# Refining an antibody Fv against a cold-shock domain protein

A binder at this site has to suit two kinds of surface at once: a loop crowded with opposite charges and, beside it, strands that expose aromatic and other nonpolar side chains. The target is a cold-shock domain (CSD) protein from Planococcaceae, and the binder is an antibody Fv. All structures here are computer models, and all binding effects are predicted from them, not measured.

Target: MEGKVKSFDDGKGVGMITGDNGEDFFFEEIDINVDGFRKLNPGQPVKFTIYEGVADKERVATNVTLVF

Starting Fv: VH: QVQLQQSGAELARPGASVKLSCKASGYTFTDHYMNWVKQRTGQGLEWIGEILAKFGLIYYNEKFKGKATLTADKSSSTAYMQLSSLTSEDSAVYFCTRDGSYSSIIYESFEYWGQGTLVTVSA VL: QAVVTQESALTTSPGETVTLTCRSSTGAVTTGHEANWVQEKPDHLFTGLIGGTSNRIPGVPARFSGSLIGDKAALTITGAQTEDEAIYFCALSYRRVVVFGGGTKLTVL

A model of the two together, with the target as the first chain:
């Protein structure tokens, strides 16, 4: 799915993406799959995978890459 | 109104385990990080770790990996911390404290604190 | 692991402005460290004051403010009151890890 970075919390290393479907997805720094990137800035176009998660956990964004 | 109600004092022997609880009310439990903090008598604060139950996210201070285990029960809005292999160095007051929301742009870290749980480890 | 350093004790008087500082062993404190300030009063009464360097937590008196001064985070009490006598802790975030300072005992005479 494609979307845009909504926010990034530098202290915790976590952020939010608004997908093109209008839903918001949580992501962690470890799921930024771009060499040399430890954060993403609000407004950055991205591509990501929705991980449906396991029981009792909400879905998250993974494999987050840049879109140009 | 936000409240964090911690479980009662624990008296344990070396080598035992204890499980502390922190029951949250007055907010959406799963939307906020819950932190655990250790305070020994006359000493400063040590951050143990945090849990965000919505996504199953758990982070530990490296010093407490293997000592502390954080869990949560979403249905009862309760965070837990188990301390294992107790020694006299684990004798302290332990606090839960609510951190900011996972989705908030406002940094409200450590706004609300539980009353503390005394853990005493003695032979 | 990073070390966070605070003044061990400060003395002020009612009505004076006092500034407490918070230093990181890793270098200059930035907004990315999301400095937090917490007040401890007797009987383990903890109250959050400031989050995210400068954001006053709702219900905290306006005399408390947070900032960056030089390489440090700072808590400023403008017009200190006798009830402000307490221990003040700062906490800095280092991506997934929080480190508390040793605390500053503020005496108001």
């Amino acid at each position: 799915m494609e979307g845009k970075v909504k926010s990034f919390d530098d202290g915790k290393g976590v952020g939010m993406i608004t997908g093109d479907n209008g839903e918001d997805f949580f992501f962690e720094e470890i799921d930024i799959n771009v060499d040399g990137f430890r954060k993403l800035n609000p407004g950055q176009p991205v591509k990501f995978t929705i991980y449906e998660g396991v029981a009792d956990k909400e879905r998250v964004a993974t494999n987050v890459t840049l879109v140009f | 109104q936000v409240q964090l109600q911690q479980s009662g004092a624990e008296l344990a022997r070396p080598g035992a385990s204890v499980k502390l609880s922190c029951k949250a009310s007055g907010y959406t439990f799963t939307d906020h990080y819950m932190n655990w903090v250790k305070q020994r008598t006359g000493q400063g604060l040590e951050w143990i770790g945090e849990i965000l139950a919505k996504f199953g996210l758990i982070y530990y201070n490296e010093k407490f990996k293997g000592k502390a285990t954080l869990t949560a029960d979403k249905s009862s809005s309760t965070a837990y911390m188990q301390l294992s292999s107790l020694t006299s160095e684990d004798s302290a007051v332990y606090f839960c404290t609510r951190d900011g929301s996972y989705s908030s742009i406002i940094y409200e870290s450590f706004e609300y604190w539980g009353q503390g749980t005394l853990v005493t480890v003695s032979a | 692991q990073a070390v966070v350093t605070q003044e061990s004790a400060l003395t002020t008087s009612p009505g004076e402005t006092v500034t407490l500082t918070c230093r990181s062993s890793t270098g200059a404190v930035t907004t990315g460290h999301e400095a937090n300030w917490v007040q401890e009063k007797p009987d383990h009464l903890f109250t959050g004051l400031i989050g995210g360097t400068s954001n006053r937590i709702p219900g905290v008196p306006a005399r408390f403010s947070g900032s960056l001064i030089g390489d440090k985070a700072a808590l400023t009490i403008t017009g200190a009151q006798t009830e402000d006598e307490a221990i003040y802790f700062c906490a800095l975030s280092y991506r997934r890890v929080v480190v508390f300072g040793g605390g500053t005992k503020l005496t108001v005479l």

Numbering runs sequentially along each chain. Binder residues are labelled heavy or light, and each round changes the running best, initially the starting Fv.

Round 1. The variant heavy L52I + heavy Y107H + light R95H + light R96D is predicted to bind far more weakly than the start. Light R95 originally forms salt bridges with target D10 and E29, and light R96 with target E28. Histidine is shorter and mostly neutral, while aspartate brings a like charge toward E28. These are plausible costs, but the variant has no reliable pose to confirm them.

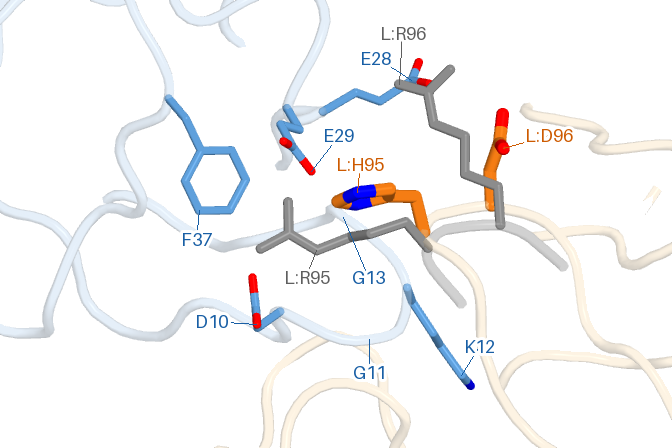
Light R95H + R96D near target D10, G11, E28 and E29, with old side chains gray, new ones orange and target residues blue. These views use one predicted model apiece and draw its polar contacts as dashes; the text follows the consensus of the predictions, so the two can differ.

Round 2. For heavy Y33I + heavy D99E, the predicted effect on binding is unfavorable. Both original residues meet target K12, the tyrosine by packing and the aspartate by a salt bridge. The new pose is uncertain, though losing a flat ring and lengthening the acid could each spoil the fit around this lysine.

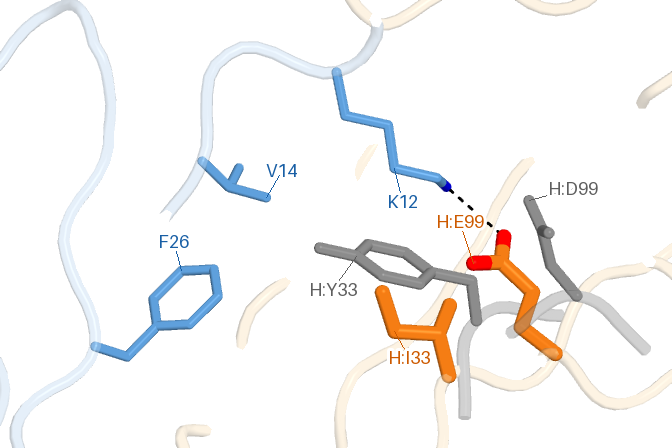
Heavy Y33I + D99E with target K12, V14 and F26.

Round 3. After heavy L52M + heavy G56D + heavy Y59I + light S93N, the Fv likely binds much more loosely. Isoleucine cannot make the hydrogen bond from heavy Y59 to target E28, and asparagine enlarges a side chain resting against target G11. The other two positions have no steady contact beforehand. With no dependable pose, the cause stays open.

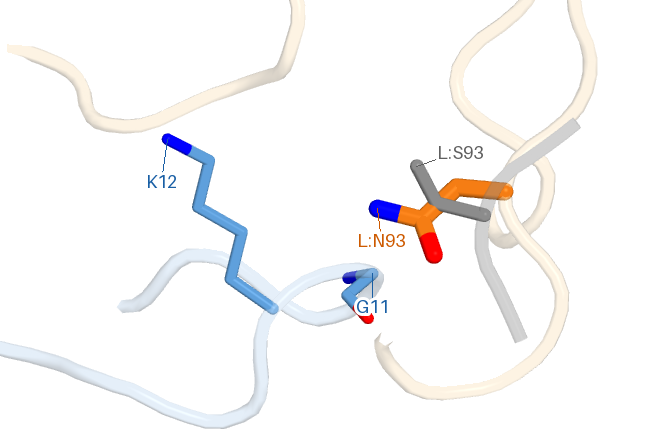
Light S93N beside target G11 and K12.

Round 4. Heavy K54V + heavy Y107T likely makes the Fv a tighter binder, and this variant becomes the running best. Heavy position 54 only grazes target D56, before and after, and the threonine gives up the tyrosine's faint contact with target F8 and D9. Heavy F55 gains packing on target R59, so the benefit may be indirect, through a repositioned CDR-H2.

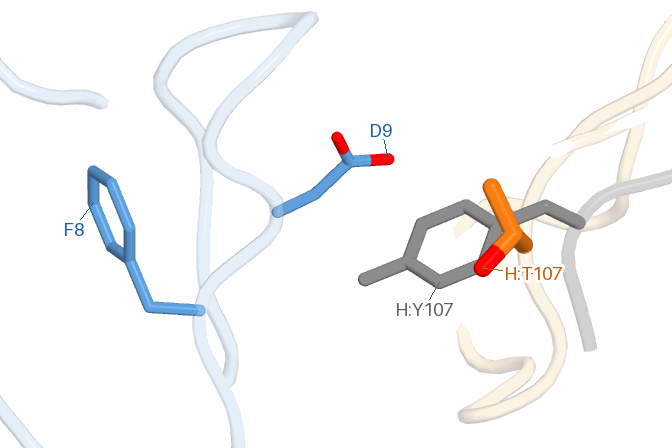
Heavy Y107T with target F8 and D9.

Round 5. With heavy Y59F + heavy Y102W + light E34D + light S93E, predicted affinity falls sharply. Phenylalanine lacks the hydroxyl that bonds to target E28, and tryptophan enlarges a ring already packed on target M16 and F26. The light changes shorten an acid that bonds to the target G11 backbone and add another near the loop's aspartates. No clear pose emerges to separate these effects.

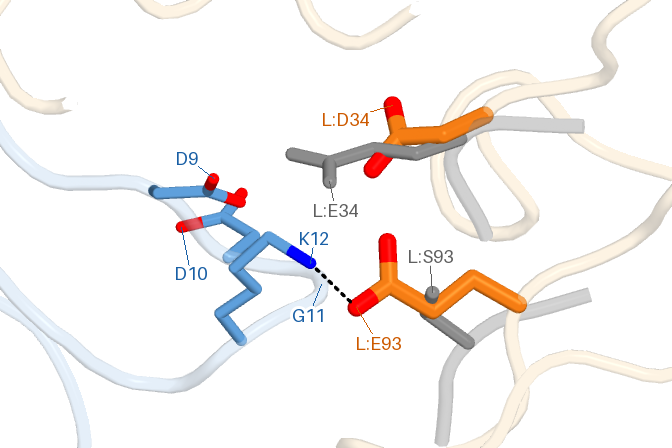
Light E34D + S93E beside target D9, D10, G11 and K12.

Round 6. Heavy F55M + heavy E108V strongly disfavors binding in the model. Heavy F55 lies against target F26, R59 and V60, and flexible methionine may be a poor substitute for its rigid ring. Valine removes a salt bridge to target K12, but also a like charge near target D9. The variant cannot be placed with confidence.

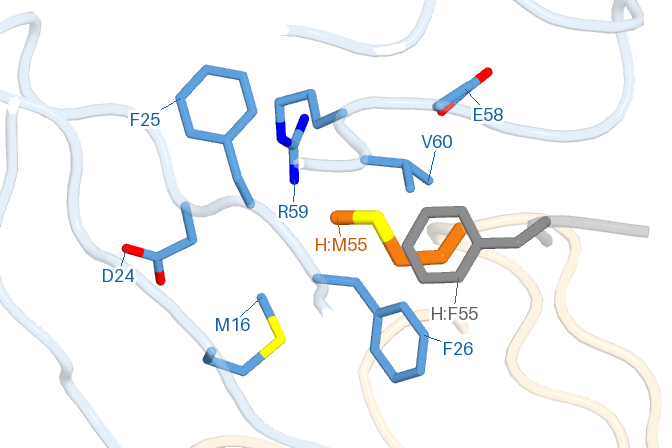
Heavy F55M among target M16, F26, R59 and V60.

Round 7. The heavy F55I + heavy S103T variant is expected to bind far more weakly than the running best. Its pose is unresolved. Heavy S103 hardly reaches target M16, so suspicion falls more on the lost ring: isoleucine is hydrophobic, but its branched shape may not cover target F26 and V60 as well.

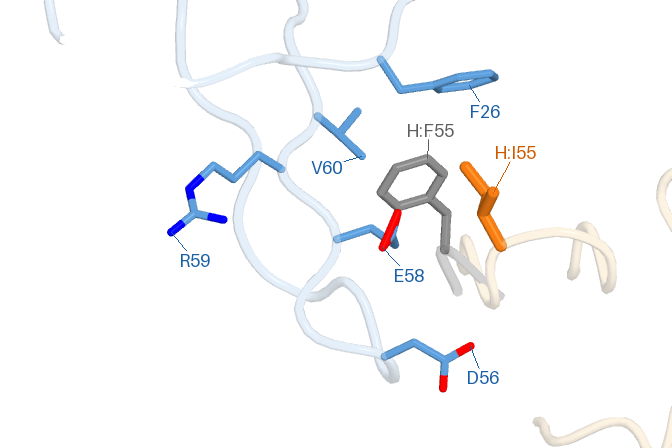
Heavy F55I with target F26, R59 and V60.

Round 8. The computed effect of heavy G56S + heavy L57F is unfavorable. The serine gains a hydrogen bond to the target D56 backbone, and the phenylalanine extends the leucine's packing from target F26 to V14 and E28. However, heavy Y59 loses its bond to target E28, heavy Y102 leaves target F26, and light G32 loses its backbone bond to target G11. The local gains appear to displace established contacts.

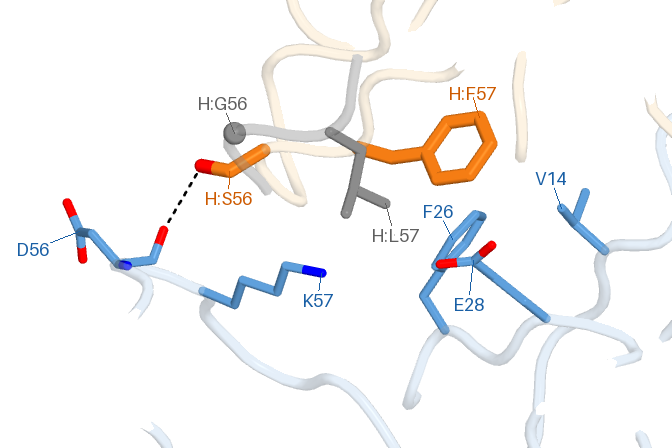
Heavy L57F + G56S with target V14, F26, E28 and D56.

Round 9. After heavy Y33F + heavy A53P + light E34R + light R95K, the Fv likely binds much more loosely. Heavy F33 still packs on target K12, and heavy P53 makes no steady contact. Light R34 gains a salt bridge to target D9, but loses the bond to G11 and puts positive charge beside K12. Light K95 retains only target E29, whereas arginine also engages F8, D10, G11, G13 and R38. Lysine's single amino group seems unable to replace the branched guanidinium here.

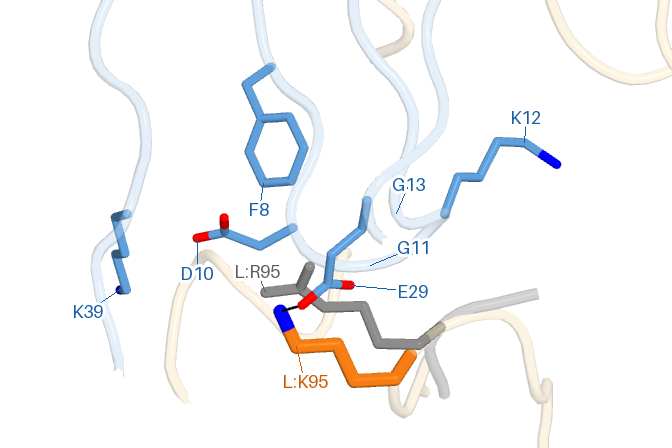
Light R95K with target F8, D10, G11, G13 and E29.

Round 10. Light E34K + light Y94T likely makes a far looser binder. Reversing the charge near target D9 looks attractive, yet the lysine scarcely reaches it and forfeits the glutamate's hydrogen bond to the target G11 backbone. Light position 94 stays marginal, while light R95 loses its packing on target F8 and its bond to the D10 backbone. Backbone recognition may matter more here than charge matching.

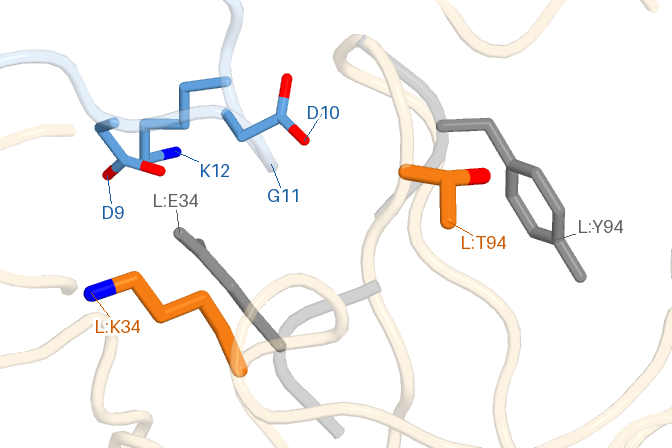
Light E34K + Y94T beside target D9, D10, G11 and K12.

Round 11. With heavy G56R + heavy L57A + heavy Y102R + light R95K, predicted affinity drops steeply. Heavy L57 and Y102 both cover target F26, so a methyl group and a charged side chain probably leave that patch poorly matched. The arginine network at light 95 is also at stake. No convincing pose is available to test either idea.

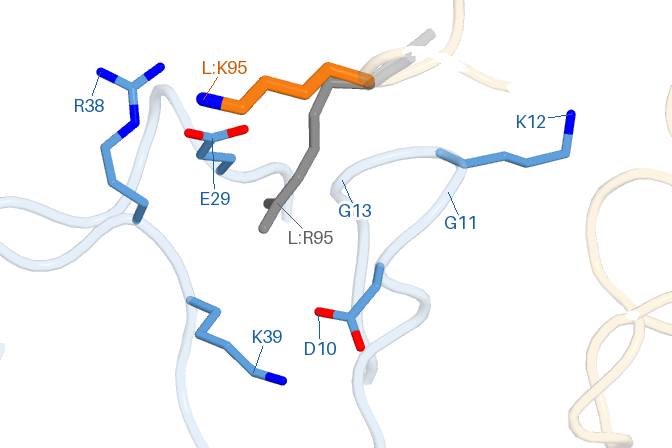
Light R95K, laid onto the earlier design's pose, near target D10, G11, E29 and R38.

Round 12. Heavy Y33Q + heavy S103Y is computed to disfavor binding strongly. Glutamine removes the ring that packs on target K12, and tyrosine adds bulk where serine only brushes target M16. The pose is indeterminate, but the result agrees with round 2, the other variant lacking a ring at heavy 33.

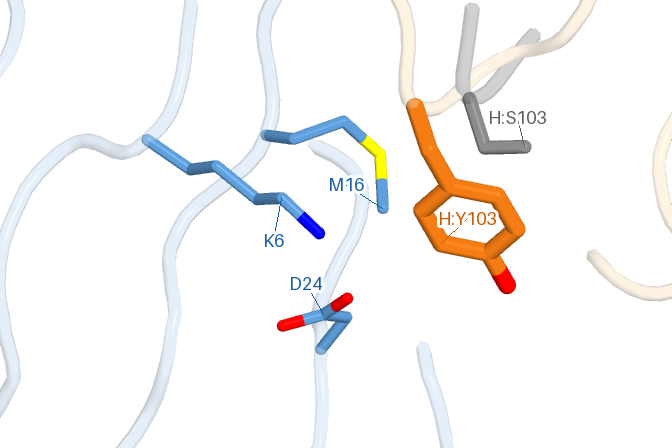
Heavy S103Y with target K6, M16 and D24.

Round 13. The heavy L52V + heavy F55Y variant is predicted to bind far more weakly. In the running best, both original residues pack on target F26. Valine shortens one contact, and tyrosine brings a hydroxyl to a largely nonpolar patch. Either could hurt, and no trustworthy pose distinguishes them.

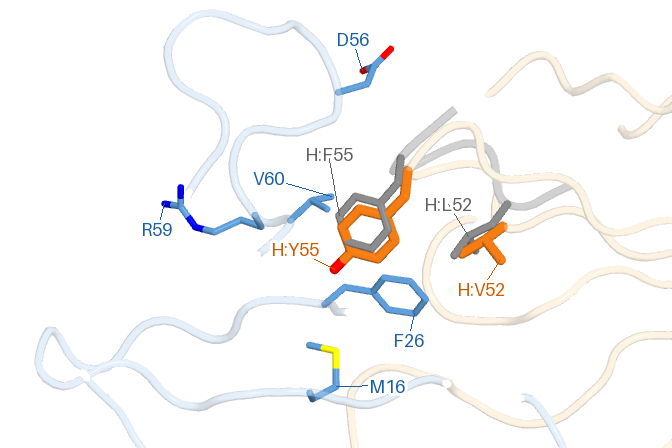
Heavy F55Y + L52V with target M16, F26, R59 and V60.

Round 14. For heavy G56N + heavy E108K, the modelled effect is strongly unfavorable. Lysine replaces an acid paired with target K12 and could repel it. Heavy G56 has no steady contact, though glycine may allow a useful turn in the loop. Both explanations are tentative, since the variant has no settled pose.

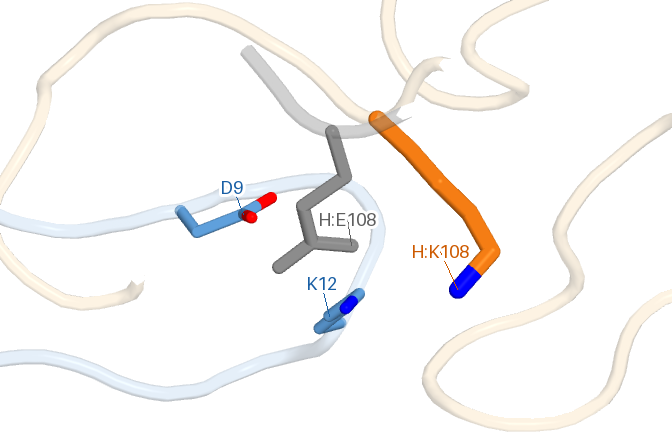
Heavy E108K near target D9 and K12.

Round 15. After heavy E50D + heavy F55Y + light G32A + light R96K, the Fv likely binds much more loosely. Every change alters an existing contact. Heavy E50 pairs with target K12, heavy F55 covers target F26, and light G32 and R96 bond backbone to backbone with target G11. The placement becomes uncertain, suggesting that even conservative replacements can upset reach and loop shape.

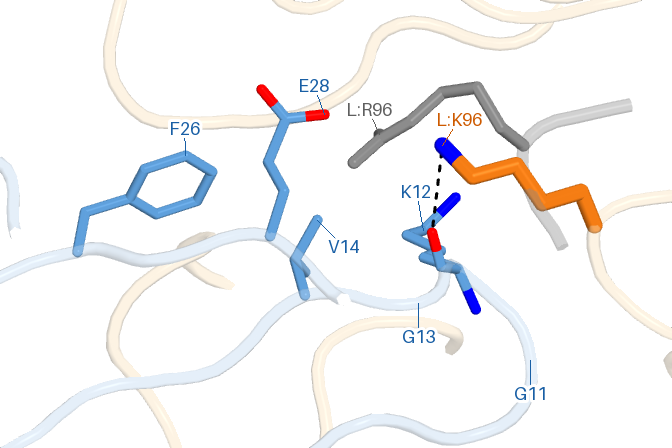
Light R96K with target G11, K12, V14 and E28.

Round 16. Light R95K + light R96E likely makes a far looser binder. In the running best, light R95 pairs with target D10 and E29, while light R96 packs on target K12 and bonds to its backbone. Although no firm pose results, the loss echoes round 1: removing both arginines and adding an acid seems ill suited to this acidic neighborhood.

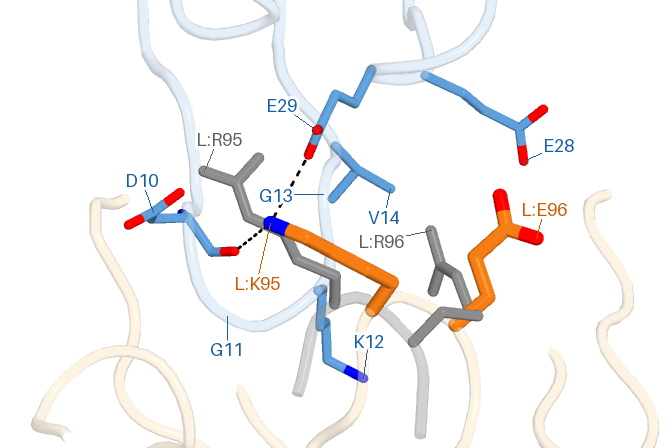
Light R95K + R96E with target D10, K12, E28 and E29.

Round 17. With heavy S103K + heavy T107I + heavy E108Y + light S93Y, predicted affinity rises, and this variant becomes the running best. Light Y93 keeps the contact with target G11 and adds packing and a hydrogen bond to K12. Heavy I107 now packs on target D9, and heavy I105 on target S7. Heavy K103 and Y108 make no steady contact, so the salt bridge from heavy E108 to target K12 goes, along with its like charge near D9. Also lost are heavy F55 on target R59, light G32 on target G11 and light R95 on target F8. The gains apparently outweigh these losses, though no single change can take the credit.

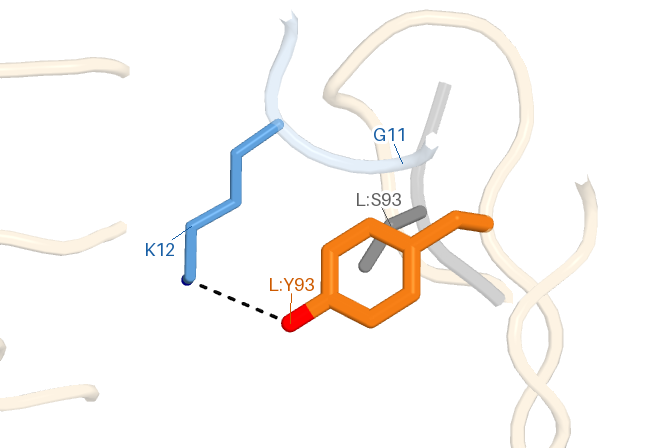
Light S93Y beside target G11 and K12.

The best design overall carries heavy K54V + S103K + Y107I + E108Y and light S93Y. It is predicted to bind far better than the start, with moderate confidence in the modelled interface.

Final Fv: VH: QVQLQQSGAELARPGASVKLSCKASGYTFTDHYMNWVKQRTGQGLEWIGEILAVFGLIYYNEKFKGKATLTADKSSSTAYMQLSSLTSEDSAVYFCTRDGSYKSIIIYSFEYWGQGTLVTVSA VL: QAVVTQESALTTSPGETVTLTCRSSTGAVTTGHEANWVQEKPDHLFTGLIGGTSNRIPGVPARFSGSLIGDKAALTITGAQTEDEAIYFCALYYRRVVVFGGGTKLTVL

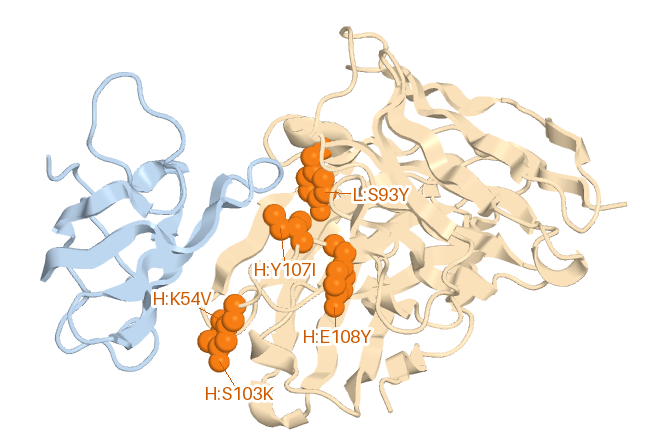
The final complex, with the target pale blue, the Fv pale orange and side chains that differ from the start as orange spheres.

The predictions favor a binder that surrounds target K12 with acids at heavy E50 and D99 and aromatic rings at heavy Y33 and light Y93. Light E34 and R96 hold the backbone of the same target loop. Target F26, with M16 and V60, calls for closely fitted nonpolar packing from heavy L52, F55, L57 and Y102. At the edges, heavy I105 and I107 cover target K6, S7 and D9, and heavy framework K74 pairs with target D56. Arginine remains the preferred residue at light 95, although its early salt bridges are absent from the final model, where it packs on target R38 despite their like charges.

The predictions argue against replacing heavy F55, putting a base at light 34 or an acid at light 96, and adding bulk over target F26 that displaces neighboring contacts. Since the changes always come in groups, these preferences are inferences. The room for improvement appears to lie mainly at lightly engaged positions around the central contacts.